Edits to a nanobody against a Pseudomonas DUF3757 domain-containing protein

Target, the DUF3757 domain-containing protein: MRTLAHSLPLGTGLKATWVPLLLASLIACTTGTHLPNAIGMCPGVRSIEQVKQQEGYSYYAISPGGGWSGENPQAQEHYLKGLVFESAAILTVAQSPTRPEYHFVACDYVGPEPLAFLRLAKHFPDRPRAVGPNWTAQDYCEADSVEECQFTVLNPLP

Starting nanobody and initial reference, numbered sequentially along the chain: QVQLQESGGGLVQAGGSLRLSCKASGIDVRFFPITWYRQAPGKERELVALIVFKKKIYTVDSVKGRFTISRDNVQNTVYLEMNNLKPEDTAVYYCNAKFDVDDFDYWGQGTQVTVSS

All structures and binding outcomes here are computed, not measured.

1. The first variant is p.Phe31Tyr/p.Phe32Tyr/p.Asp103Ser. In CDR1, Phe31 contacts target Ser87, Arg119 and Tyr140, and Phe32 contacts target Leu91, Arg119 and Tyr140. CDR3 Asp103 packs against and hydrogen-bonds to target Tyr102. The predicted binding verdict is unfavorable. The hydrogen bonds persist, but packing thins at every edited position, which may explain the decline.

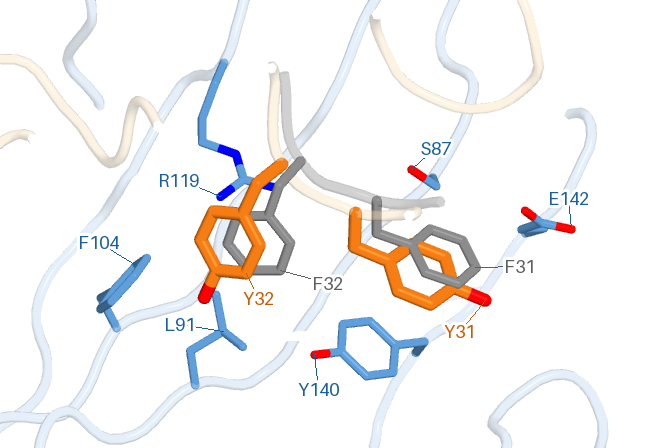
The p.Phe31Tyr/p.Phe32Tyr edits near target Ser87, Leu91, Arg119 and Tyr140, with old side chains gray, new ones orange and target residues blue. Dashes in these pictures mark polar contacts in a single prediction; some don't hold up in repeat predictions, and the text doesn't count them.

2. In p.Asp28Ser/p.Tyr58Ile/p.Asp103Pro, the outgoing residues contact target Tyr140 (CDR1 Asp28), Pro114 and Leu115 (CDR2 Tyr58), and Tyr102 (Asp103). This combination seems to hurt predicted binding badly. None of the replacements holds a steady contact, so the cost may be spread across the loops.

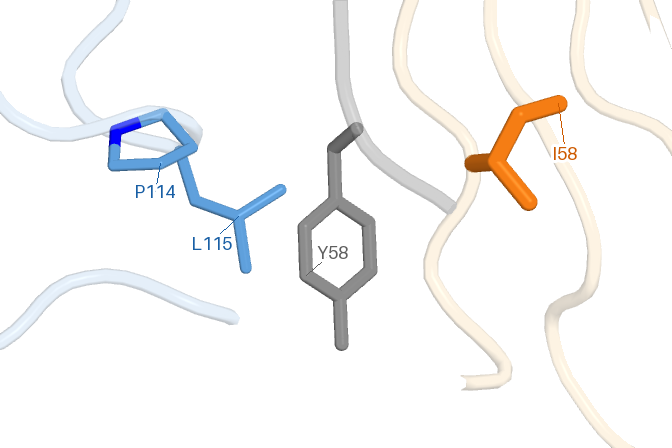
The p.Tyr58Ile edit beside target Pro114 and Leu115.

3. The edit p.Lys56Gln replaces a CDR2 lysine that packs on target Pro114 and hydrogen-bonds to the backbone of target Gly111, Pro112 and Glu113. As modeled, it enhances binding and becomes the reference. Gln56 bonds to the backbone of target Gly111, Glu113 and Pro114 and adds packing on Val110. A shorter, neutral amide probably fits this loop more closely.

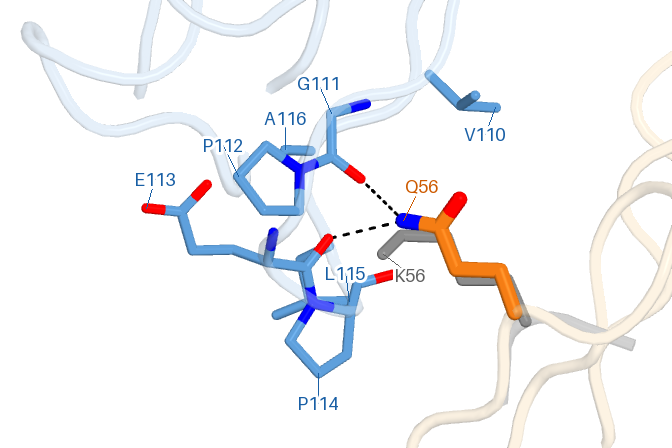
The p.Lys56Gln edit along target Val110 to Ala116.

4. CDR2 Phe53 now rests against target Glu86, Asp108 and Val110. For p.Phe53Tyr, the computed verdict is strongly unfavorable. Tyr53 keeps only Asp108, and CDR1 loses packing on target Ser87, Arg119 and Tyr140. The added hydroxyl may lack room, displacing the neighboring loop as well.

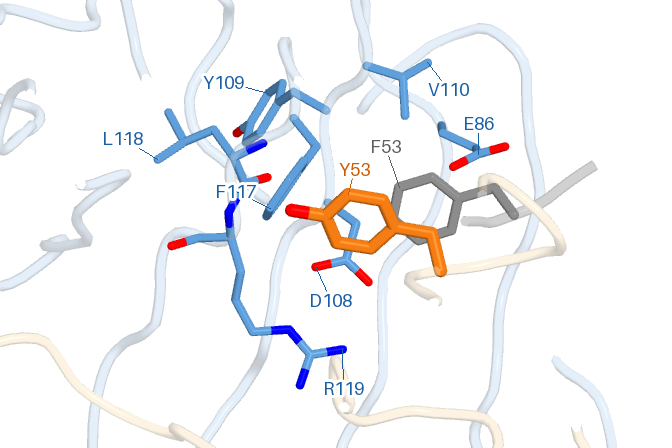
The p.Phe53Tyr edit near target Glu86, Asp108 and Val110.

5. The edit p.Phe99Leu removes a CDR3 ring that lies on target Leu91, Val93 and Phe104. It seems to hurt predicted binding. Leu99 retains the backbone hydrogen bond to target Arg119 but loses that packing. In this pose, leucine is apparently too small to cover the hydrophobic patch.

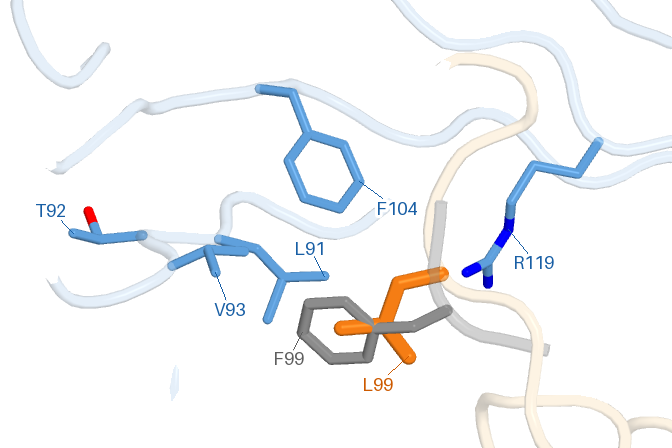
The p.Phe99Leu edit among target Leu91, Val93, Phe104 and Arg119.

6. Next is p.Pro33Lys, at a CDR1 proline that touches target Phe117. It appears to enhance binding in the model and becomes the reference. Lys33 still touches Phe117, but the pose shifts: binder Phe53 gains target Leu118 and Arg119, while CDR1 gives up contacts with target Ser87, Leu91 and Tyr140. The benefit may come from this reseating, perhaps allowed by a freer backbone.

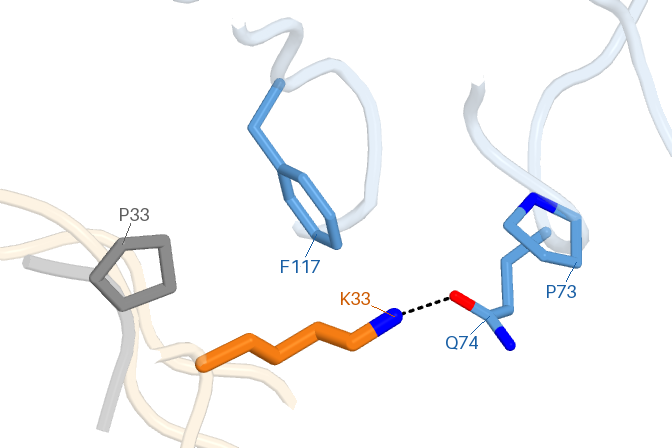
The p.Pro33Lys edit near target Pro73, Gln74 and Phe117.

7. The variant p.Phe99Leu/p.Asp100Asn/p.Asp102Phe reworks CDR3. Beforehand, Phe99 packs on target Leu91, Phe104 and Arg119, Asp100 only grazes target Glu71 and Phe117, and Asp102 hydrogen-bonds to target Tyr102 and His123. The predicted verdict is favorable, and this becomes the reference. Leu99 and Asn100 both meet target Phe104, with Leu99 bonding through its backbone to Arg119 and Asn100 bonding to Tyr102. Binder Phe102 covers target Ala121, Lys122 and His123, and binder Lys98 regains a salt bridge to target Glu71. Trading charge for packing plausibly helps, but no single edit can be credited, and Leu99 alone was unfavorable in the earlier pose.

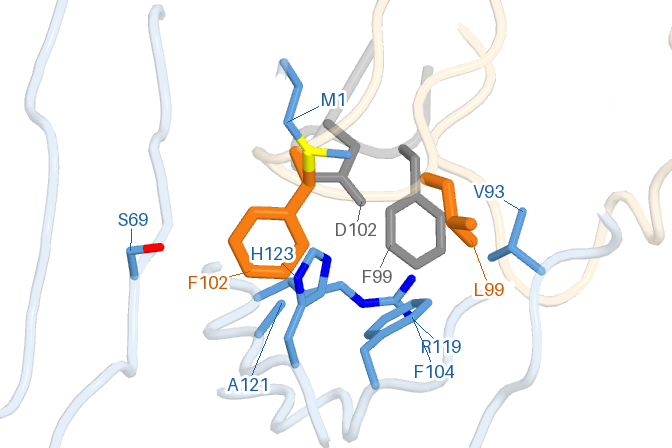
The p.Phe99Leu and p.Asp102Phe edits near target Phe104, Arg119, Ala121 and His123.

8. The variant p.Lys54Tyr/p.Tyr58Glu/p.Asp103Phe replaces CDR2 Lys54, now salt-bridged to target Glu142; Tyr58, on target Pro114 and Leu115; and Asp103, paired with target Arg99 and Tyr102. It seems to hurt predicted binding severely. Tyr54 moves to target Tyr140, while Glu58 and Phe103 scarcely reach their former partners. Losing the salt bridges and placing a charge against a nonpolar patch could each contribute.

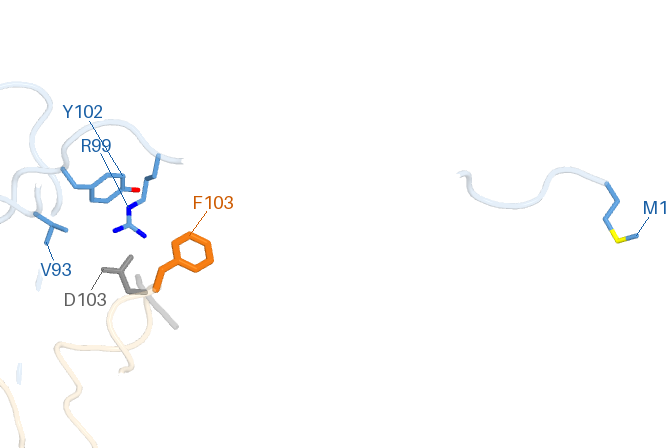
The p.Asp103Phe edit near target Arg99 and Tyr102.

9. In p.Lys33Arg/p.Leu50Val/p.Leu99Lys, the outgoing Lys33 and CDR2 Leu50 both touch target Phe117, and Leu99 contacts target Phe104 and Arg119. As modeled, the combination greatly impairs binding. No reliable pose emerges, so the contacts offer no explanation. A lysine beside hydrophobic residues and the positive Arg119 is one chemical suspect.

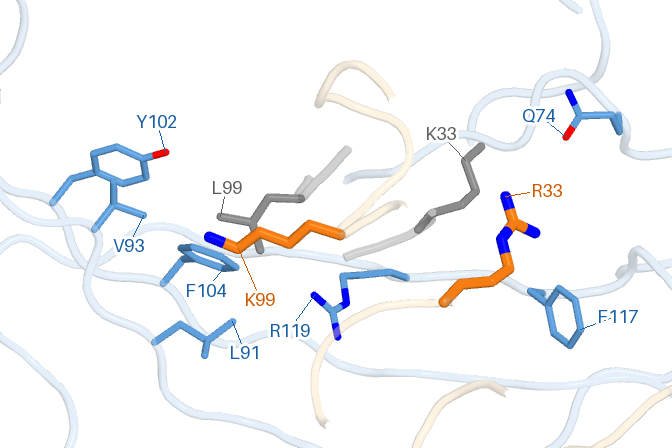
The p.Leu99Lys and p.Lys33Arg edits near target Phe104, Phe117 and Arg119.

10. The variant p.Lys54Asn/p.Gln56Thr/p.Asn100Trp changes residues that contact target Glu142 (Lys54), Val110 (Gln56), and Tyr102 and Phe104 (Asn100). The computed verdict is strongly unfavorable. Asn54 hydrogen-bonds to target Glu86 instead, Thr56 makes only glancing contact, and Trp100 finds no stable partner. Tryptophan may be too bulky here, though the lost salt bridge could matter as much.

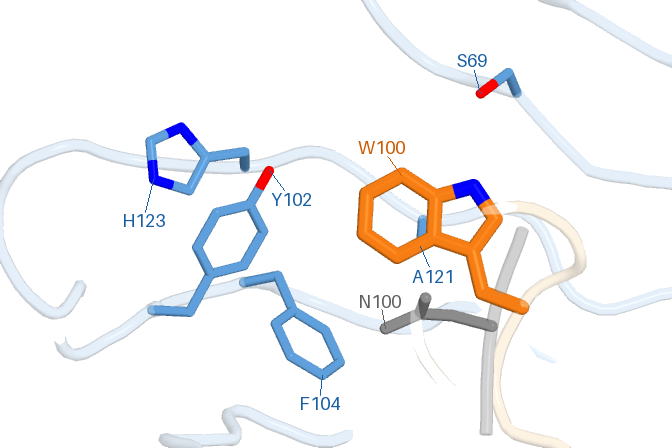
The p.Asn100Trp edit near target Tyr102, Phe104 and His123.

11. The edit p.Lys54Arg also replaces the partner of target Glu142. It seems about neutral for predicted binding and is not carried forward. Arg54 keeps both the packing and the salt bridge, suggesting that either long, positive side chain serves.

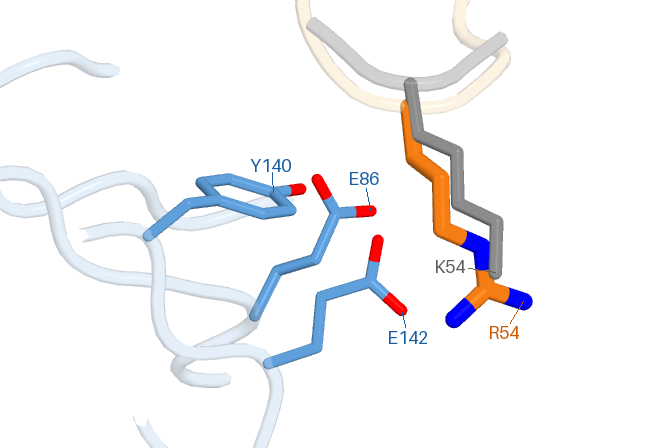
The p.Lys54Arg edit near target Glu86, Tyr140 and Glu142.

12. The edit p.Val52Ala trims a CDR2 side chain lying against target Phe117. In the model it appears to impair binding. Ala52 still touches the ring, and binder Gln56 now does too, so lost contacts do not explain the result. Alanine may simply fill the space less well.

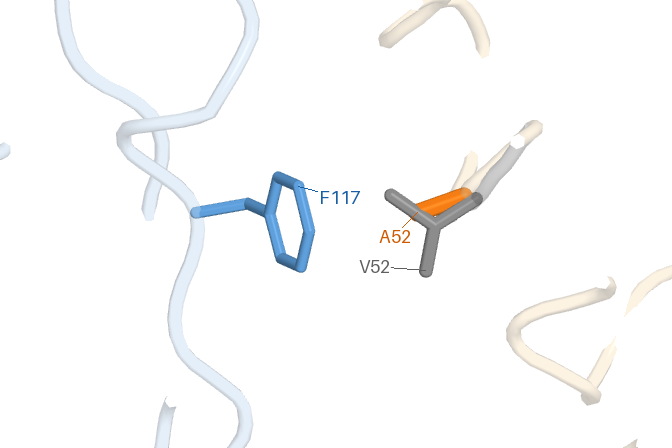
The p.Val52Ala edit beside target Phe117.

13. Binder Leu50 also leans on target Phe117. For p.Leu50Gln, the predicted verdict is strongly unfavorable. Gln50 leaves the ring to hydrogen-bond with target Gln74, and CDR3 loses contacts with target Ser69, Glu71 and Phe104. The new polar bond apparently cannot replace hydrophobic cover on Phe117.

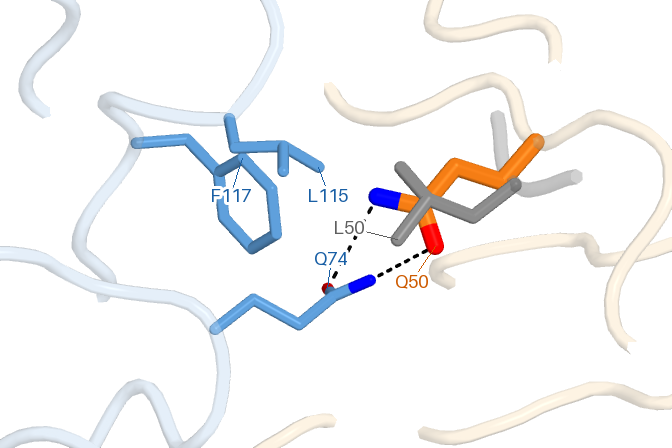
The p.Leu50Gln edit near target Gln74, Leu115 and Phe117.

14. The edit p.Tyr58Trp enlarges the ring resting on target Pro114 and Leu115. It seems about neutral for predicted binding, and the reference keeps Tyr58. Trp58 makes the same contacts, so either aromatic face probably covers this patch adequately.

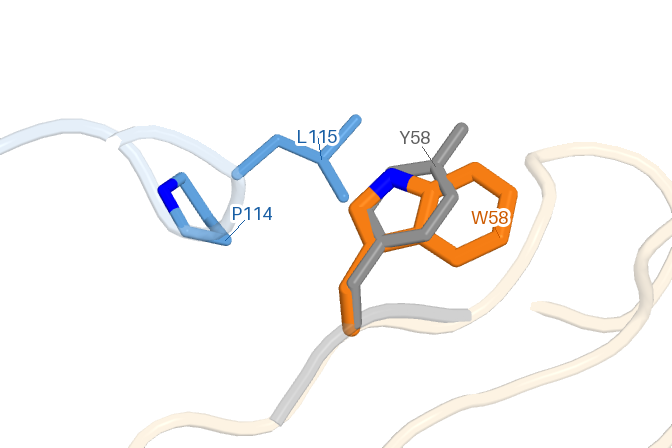
The p.Tyr58Trp edit beside target Pro114 and Leu115.

15. The edit p.Lys98Met replaces the CDR3 lysine salt-bridged to target Glu71. As modeled, it greatly impairs binding. Met98 has no lasting contact, and binder Asn100 and Val101 lose their hold on target Tyr102, Phe104 and Ser69. Because methionine is similar in length but uncharged, the charge pair likely anchors the loop.

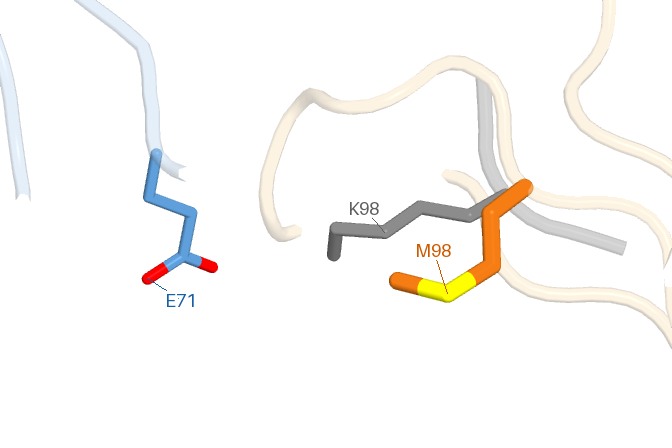
The p.Lys98Met edit beside target Glu71.

The best design overall is variant 7, which carries p.Pro33Lys/p.Lys56Gln/p.Phe99Leu/p.Asp100Asn/p.Asp102Phe. It is predicted to bind far better than the starting nanobody, with a confidently modeled interface.

Final sequence: QVQLQESGGGLVQAGGSLRLSCKASGIDVRFFKITWYRQAPGKERELVALIVFKKQIYTVDSVKGRFTISRDNVQNTVYLEMNNLKPEDTAVYYCNAKLNVFDFDYWGQGTQVTVSS

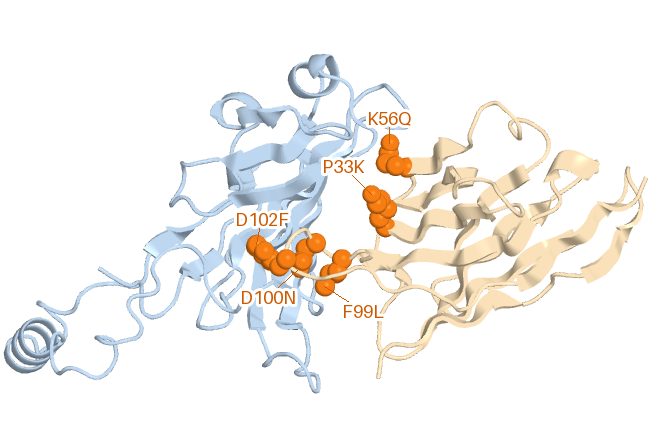
The final complex, with the target pale blue, the binder pale orange and side chains that differ from the start as orange spheres.

The predictions favor a binder that surrounds target Phe117 with nonpolar surface: leucine at 50, valine at 52, phenylalanine at 53 and the side chain of lysine at 33. Beside this core, they favor glutamine at 56 against target Val110 and an aromatic ring at 58 over target Pro114 and Leu115. Positive charge suits binder position 98, facing target Glu71, and position 54, where lysine or arginine pairs with target Glu142. In CDR3, Leu99, Asn100 and Phe102 are favored as a set, covering target Phe104 and Ala121 to His123, while Asp103 pairs with target Arg99 and Tyr102.

The single edits argue against a polar residue at 50, a smaller one at 52, a ring hydroxyl at 53 and loss of the charge at 98. Tyrosines at 31 and 32, nonaromatic residues at 58, lysine at 99, tryptophan at 100, and uncharged residues at 54 or 103 also fare poorly in the predictions, but appear only in combinations, so those cautions are less certain.